Biochemist: This site is rich in methionine, leucine and phenylalanine, interspersed with glutamines. How does a binder cover flexible, greasy side chains without stranding polar groups?

Structural biologist: That is the problem posed by nucleoid-associated protein UABAM_01441 from Uabimicrobium amorphum. All structures and outcomes here are computational predictions, untested by experiment.

Biochemist: The target sequence is MFGNMFEQMQKAQQEMMKIQSELKNKTVEASVGGGKVIATANGNQQIVKVHIDPELMAEDPEFLEDMIVAAVNQALEKSKNLFQKEMSQLTNGLDVNNIMKMFQK

The starting 79-residue minibinder, our first template, is SSSRRARIVVAIMVAFLRKHFGGGGGLEELRRSSDDERLERFERIAERETDPDERLVVQFLIRLLRKDPLLVRFIIAAA

Folding the sequences together gives this model.
């Protein structure tokens, strides 16, 4: 089946990393406060931008901090969903039982 | 569809996880764990495993977890 299992796993890792690397170029956004704080995440679950309406700089710092936390957490949740959606091509229709039988023999 | 090799290797890792963690809520516990806790559990399996193929799979999971935790988290979720 695989000629060299270690070599095939290393090549598979490279193929998976290519899909994941393309996810870094995709972004999702979440906003709170009617658009006054906008967090942007890439598909690799990294925050890449936070935009804060200058009006909020005059507010109580705790209020701003809470809005940033909310926007960031929402953007990260959307990023997780994007990652799972794009990576699902690796697991959709997968027959794990047949793979296990090949190794048990 | 374009990554048949990657799909087969993911299936191997999923099967490994189901074998070692599939009973008694073990997969759910693994999903709740930190990456450090996952690494520790995989290292304990690697230390005791005598089957060369299973040692290879768990050693690969360990290396992958250190280099690219998001991929391992995805594989655990798929298990």
């Amino acid at each position: 089946m695989f000629g060299n299992m270690f070599e095939q796993m290393q090549k598979a890792q490279q193929e998976m990393m290519k899909i994941q690397s393309e996810l870094k170029n995709k972004t999702v956004e979440a906003s709170v406060g009617g658009g006054k704080v906008i967090a942007t995440a890439n598909g690799n679950q990294q925050i890449v931008k936070v935009h804060i309406d200058p009006e909020l700089m005059a507010e109580d710092p705790e209020f701003l901090e809470d809005m940033i936390v909310a926007a960031v957490n929402q953007a990260l949740e959307k990023s997780k969903n994007l990652f799972q959606k794009e990576m699902s091509q690796l697991t959709n229709g997968l027959d794990v039982n047949n793979i296990m039988k090949m190794f048990q023999k | 569809s374009s990554s048949r090799r990657a799909r087969i290797v993911v299936a191997i890792m999923v099967a490994f996880l189901r074998k070692h963690f599939g009973g008694g809520g073990g997969l759910e516990e693994l999903r709740r764990s930190s990456d450090d806790e996952r690494l520790e559990r995989f290292e304990r399996i690697a230390e005791r495993e005598t089957d060369p193929d299973e040692r290879l799979v768990v050693q690969f999971l360990i290396r992958l977890l250190r280099k690219d935790p998001l991929l391992v988290r995805f594989i655990i979720a798929a298990a």

What do the binder mutations p.Val10Lys and p.Arg18Glu in helix 1, with p.Lys67Tyr in helix 4, do?

Structural biologist: They are predicted to diminish binding sharply. No reliable pose emerges. Val10 normally rests against target Leu90, where a charge may be unwelcome, but Arg18 and Lys67 also change, near target Val96 and Met17.

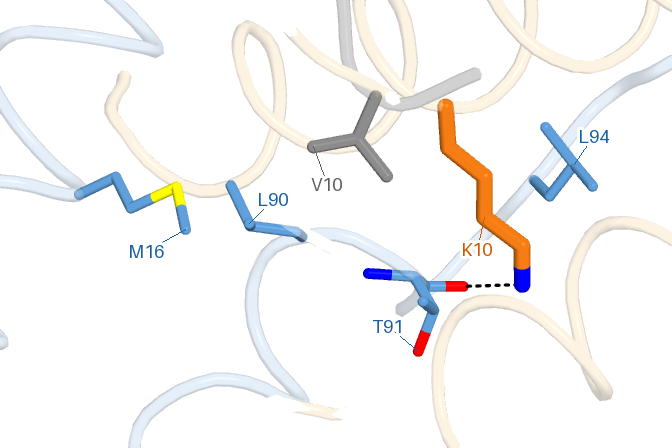
Binder p.Val10Lys near target Leu90 and Leu94, with the old side chain gray, the new one orange and target residues blue. Each close-up shows one of several predicted models, with close polar atoms joined by dashes; the text counts only contacts that most of the models share.

Biochemist: And p.Ser3Asp near the amino terminus, p.Met13Val in helix 1 and p.Leu70Val in helix 5?

Structural biologist: The modelled interaction gets much weaker, with no trustworthy placement. Ser3 and Met13 only graze the target in the template. Leu70 meets target Asn44 and Phe83, which a shorter valine might not reach.

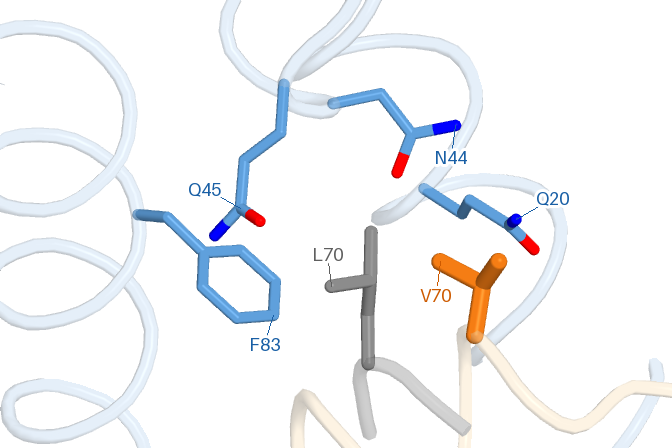
Binder p.Leu70Val beside target Asn44 and Phe83.

Biochemist: What about p.Lys19Val in helix 1, with p.Lys67Ala and p.Leu70His?

Structural biologist: This variant badly underperforms in silico. Its pose is uncertain too. Lys19 has no stable contact to lose, but alanine removes the chain lying against target Met17, and histidine brings polarity toward target Phe83. Either could matter.

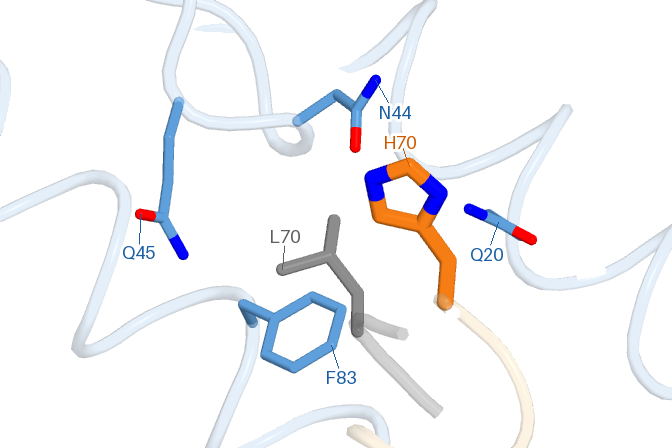
Binder p.Leu70His near target Asn44, Gln45 and Phe83.

Biochemist: Suppose we combine p.Lys19His, p.Val57Trp in helix 4 and p.Phe74Leu in helix 5?

Structural biologist: That is expected to hurt considerably. His19 and Trp57 both reach target Phe103, but Leu74 loses the old ring's contact with target Thr91, and binder Val9 leaves target Met9. The added bulk may disturb the fit.

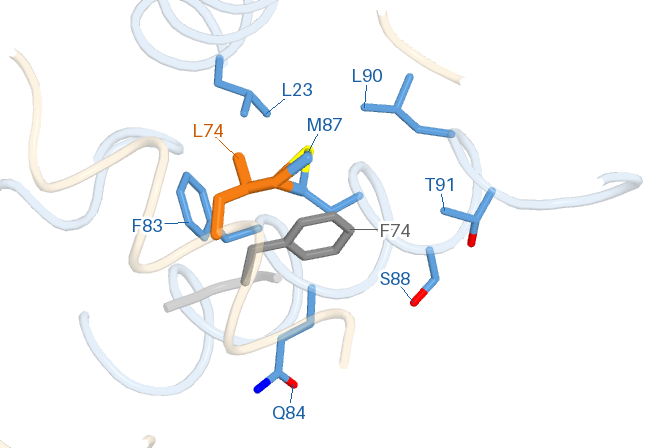
Binder p.Phe74Leu among target Phe83, Met87 and Thr91.

Biochemist: How about p.Met13Ile, with p.Asp53Asn and p.Lys67Glu in helix 4?

Structural biologist: These are predicted to be strongly deleterious. The binder has no dependable pose. Met13 and Asp53 are marginal contacts in the template, so charge reversal beside target Met17 is one suspect, though unproven.

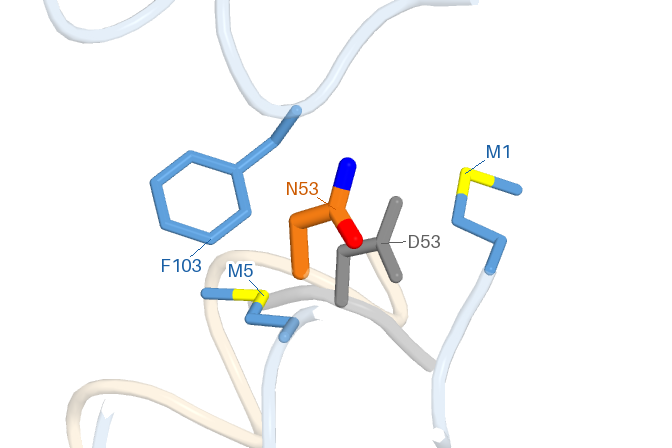
Binder p.Asp53Asn near target Met5 and Phe103.

Biochemist: What happens with p.Ile12His in helix 1, p.Lys19Phe and p.Phe74Leu?

Structural biologist: Predicted binding falls steeply. Phe19 reaches target Phe103, but the more polar His12 gives up that ring, keeping only target Ile99. Leu74 again misses target Thr91. Those losses may outweigh the gains.

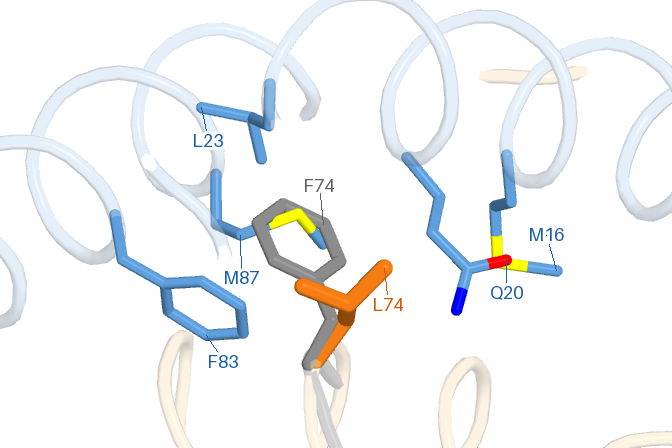
Binder p.Phe74Leu near target Gln20, Phe83 and Met87, with the old binder superimposed on the new pose.

Biochemist: And p.Ser2Arg at the amino terminus, p.Asp68Met in the loop before helix 5, and p.Leu71Ile within that helix?

Structural biologist: Together they are predicted to boost binding, and this variant becomes the template. Arg2, replacing an unengaged serine, forms a salt bridge with target Glu86 and a hydrogen bond to Gln89. Met68 trades aspartate's hydrogen bond to target Gln20 for packing across Gln13, Met16, Met17 and Gln20. Ile71 keeps target Met16 and exchanges Gln20 for Met87. Nonpolar chains plausibly suit these methionines, but credit belongs to the trio.

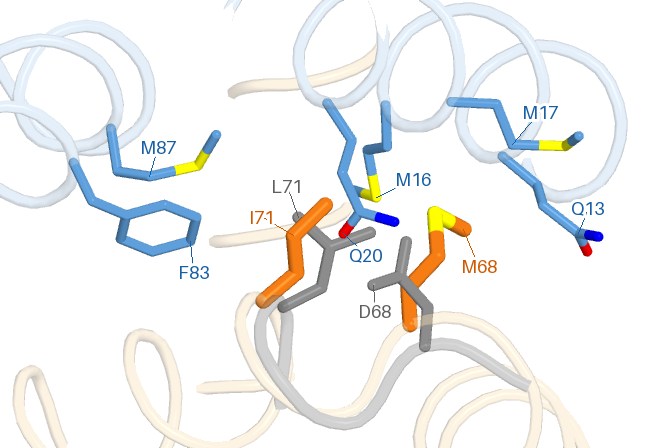
Binder p.Leu71Ile and p.Asp68Met near target Met16, Met17, Gln20 and Met87.

Biochemist: From there, what of p.Ser1Tyr at the tip, p.Arg7Trp in helix 1 and p.Met68Val?

Structural biologist: The modelled interaction weakens markedly. Tyr1 finds no lasting partner. Trp7 keeps target Leu90 and Leu94, but its backbone partner for hydrogen bonding switches from target Asn92 to Leu90, while binder Val10 loses Leu90. Val68 no longer reaches target Gln13. Perhaps the bulky indole unsettles helix 1.

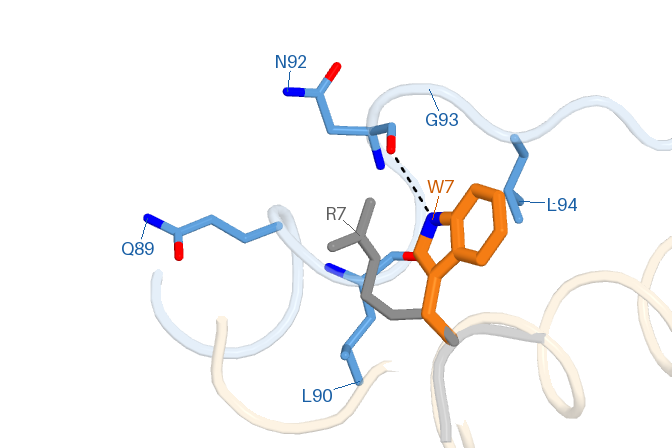
Binder p.Arg7Trp beside target Leu90, Asn92 and Leu94.

Biochemist: What about p.Arg5Lys in helix 1, p.Asp51Leu in the loop before helix 4, and p.Ile71Lys?

Structural biologist: Expect these to hurt greatly. No convincing complex forms. Lys5 retains the charge that pairs with target Glu15, and Asp51 has no regular partner. I suspect Lys71, which puts a charge where isoleucine meets target Met16 and Met87.

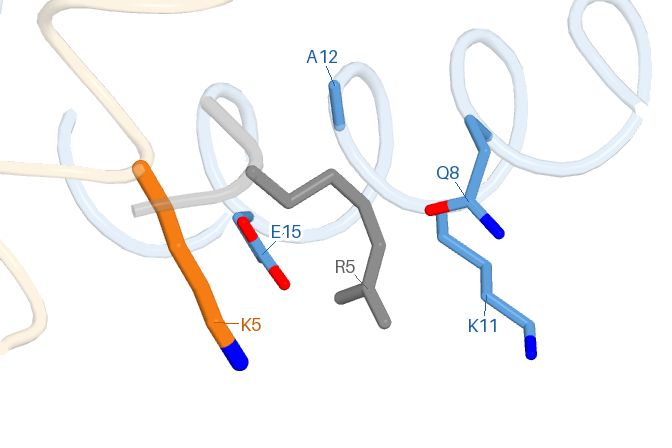
Binder p.Arg5Lys near target Gln8, Lys11 and Glu15, with the variant overlaid on the template's pose.

Biochemist: And p.Arg18Lys, p.Phe60Ser in helix 4 and p.Phe74Leu?

Structural biologist: The combination underperforms in silico. Lys18 keeps target Val96 but drops Met100. Ser60 scarcely reaches target Met9, where phenylalanine covers both Met9 and Gln13. Leu74 shifts toward target Phe83 and away from Thr91. Reduced nonpolar coverage is a plausible cause.

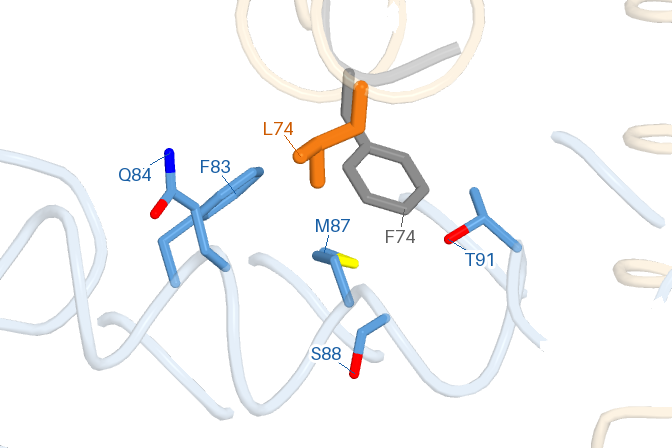
Binder p.Phe74Leu near target Phe83, Gln84, Met87 and Thr91.

Biochemist: How do p.Arg7Gln and the helix 4 mutations p.Arg63Asp and p.Leu64Met fare?

Structural biologist: They are predicted to be neutral, so the template stays. Gln7 still lies against target Leu90 and Leu94, hydrogen bonding to the Gln89 backbone instead of Asn92. Asp63 keeps the bond to target Gln13 but loses Gln10. Met64 preserves leucine's contacts. The new residues seem to do similar jobs.

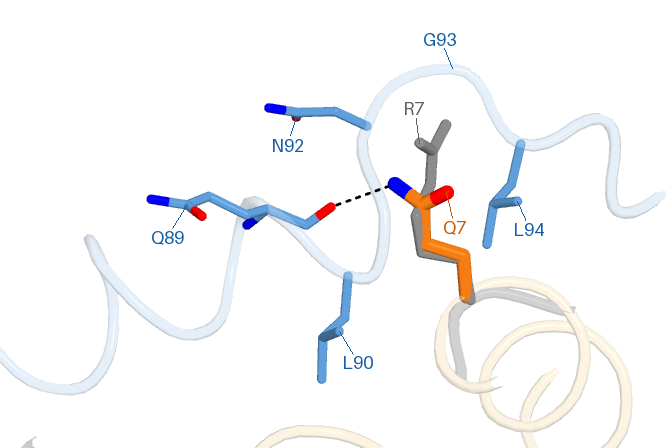
Binder p.Arg7Gln beside target Gln89, Leu90 and Leu94.

Biochemist: What of p.Ser3Tyr, p.Glu49Val in the loop before helix 4, and p.Met68Gln?

Structural biologist: Modelled binding hardly changes, and we keep the template. Tyr3 extends beyond target Glu15 to Ile19 and Leu90, moving its hydrogen bond to Glu22. However, Gln68 only brushes methionine's former partners, and binder Arg2 loses its salt bridge. Position 49 stays unengaged. Gains and losses may cancel.

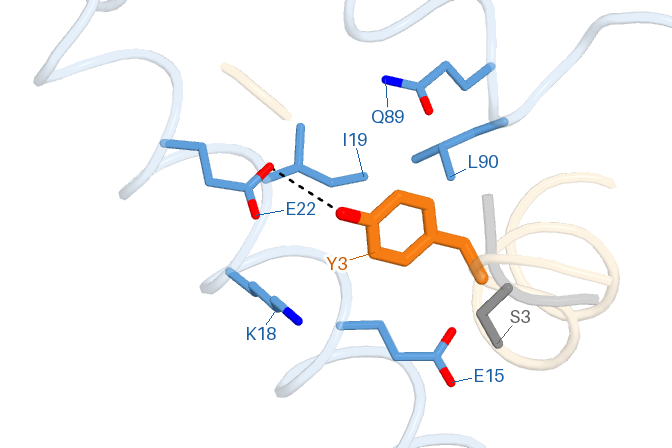
Binder p.Ser3Tyr near target Glu15, Ile19, Glu22 and Leu90.

Biochemist: And p.Arg5Trp, with p.Glu54Ile and p.Arg63Ile in helix 4?

Structural biologist: The variant roughly ties in silico and is not adopted. Trp5 keeps the packing around target Gln8, Lys11 and Ala12, shedding both the Glu15 salt bridge and the like charge beside Lys11. Ile54 settles against target Phe103, which glutamate only skims, while Ile63 abandons target Gln10 and Gln13. Those polar links appear replaceable.

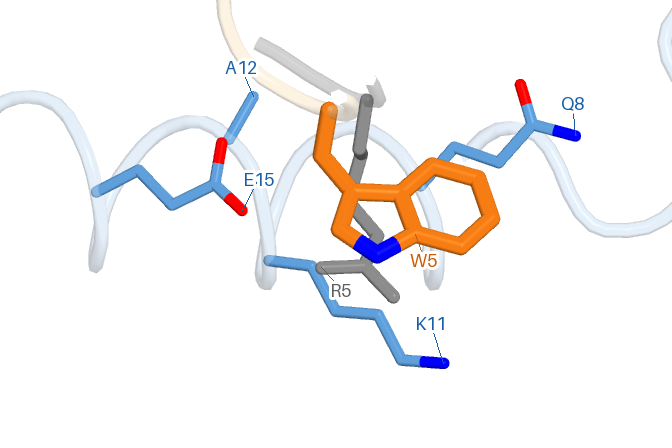
Binder p.Arg5Trp near target Gln8, Lys11, Ala12 and Glu15.

Biochemist: What about p.Arg5Thr and p.Val14Ile in helix 1, with p.Phe74Tyr?

Structural biologist: These are predicted to be beneficial, giving a new template. Tyr74 keeps the ring against target Met87 and Thr91, exchanges Ser88 for Phe83 and Gln84, and hydrogen bonds to Thr91. Its hydroxyl plausibly suits this polar edge of a greasy patch. Thr5 packs only on target Gln8, losing the salt bridge but also the possible repulsion from Lys11. Ile14 stays on target Val96. Their separate contributions are unresolved.

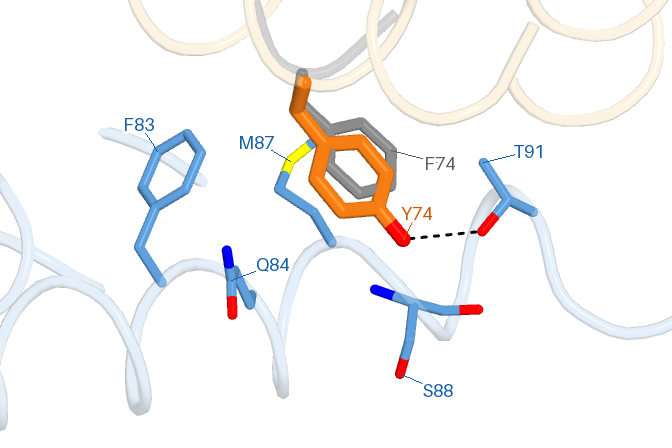
Binder p.Phe74Tyr beside target Phe83, Gln84, Met87 and Thr91.

Biochemist: On that template, what do p.Val9Glu and p.Ile12Val in helix 1, with p.Leu56Phe in helix 4, do?

Structural biologist: The modelled interaction becomes far weaker. Glu9 keeps target Ala12 but loses Gln8 and Met9, and the shorter Val12 loses target Ile99. Phe56 retains leucine's partners, target Met5, Phe6 and Met9. That suggests trouble in helix 1, particularly a carboxylate in nonpolar surroundings.

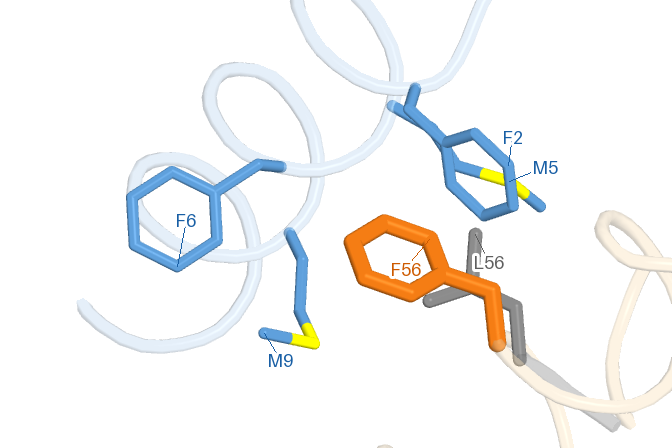
Binder p.Leu56Phe near target Met5, Phe6 and Met9.

Biochemist: And p.Ser3Phe, p.Glu49Val and p.Leu56Ile?

Structural biologist: They are expected neither to help nor to hurt appreciably, leaving the template unchanged. Phe3 adds target Ile19, Gln89 and Leu90 to serine's Glu15 contact, while Ile56 keeps only target Met5. Val49 remains out of contact. One patch may compensate for the other.

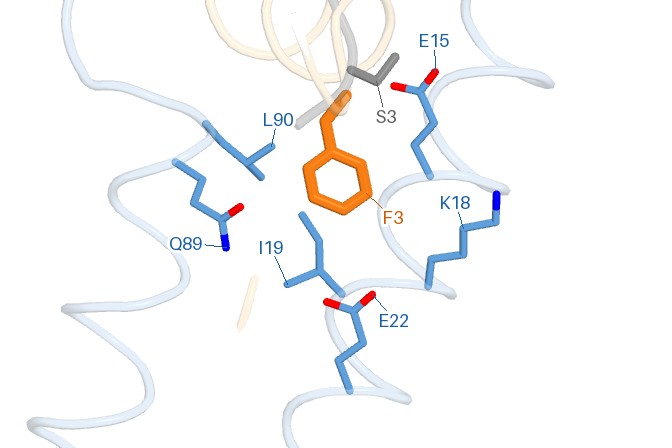
Binder p.Ser3Phe near target Glu15, Ile19, Gln89 and Leu90.

Biochemist: Which design comes out best overall?

Structural biologist: The one carrying p.Ser2Arg, p.Arg5Thr, p.Val14Ile, p.Asp68Met, p.Leu71Ile and p.Phe74Tyr. It far outperforms the start in silico, with a confidently modelled interface.

Its sequence is SRSRTARIVVAIMIAFLRKHFGGGGGLEELRRSSDDERLERFERIAERETDPDERLVVQFLIRLLRKMPLIVRYIIAAA

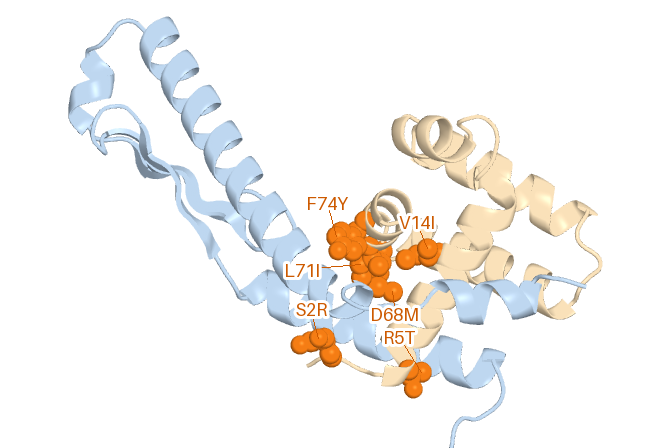
The final complex, with the target pale blue, the binder pale orange and side chains differing from the start as orange spheres.

Biochemist: So what does this target want?

Structural biologist: The predictions favor broad nonpolar coverage. In binder helix 1, aliphatic side chains at 9, 10, 12 and 14 meet target Met9, Leu90, Ile99 and Val96, respectively. Binder Leu56 and Phe60 cover the region around target Met9, while Met68, Leu70 and Ile71 span target Met16, Met17, Phe83 and Met87. At binder position 74, they favor an aromatic ring reaching target Thr91, with tyrosine adding a hydrogen bond. Binder position 7 accepts arginine or glutamine, both able to bond to the target backbone, and positions 3, 5 and 63 appear more permissive.

They argue against charges at binder positions 9, 10 and 71, leucine at 74, and shrinking Ile12 or Phe60. Every variant replacing binder Lys67 or Leu70 also fares badly in the models. Since mutations always come in groups, these preferences remain inferences.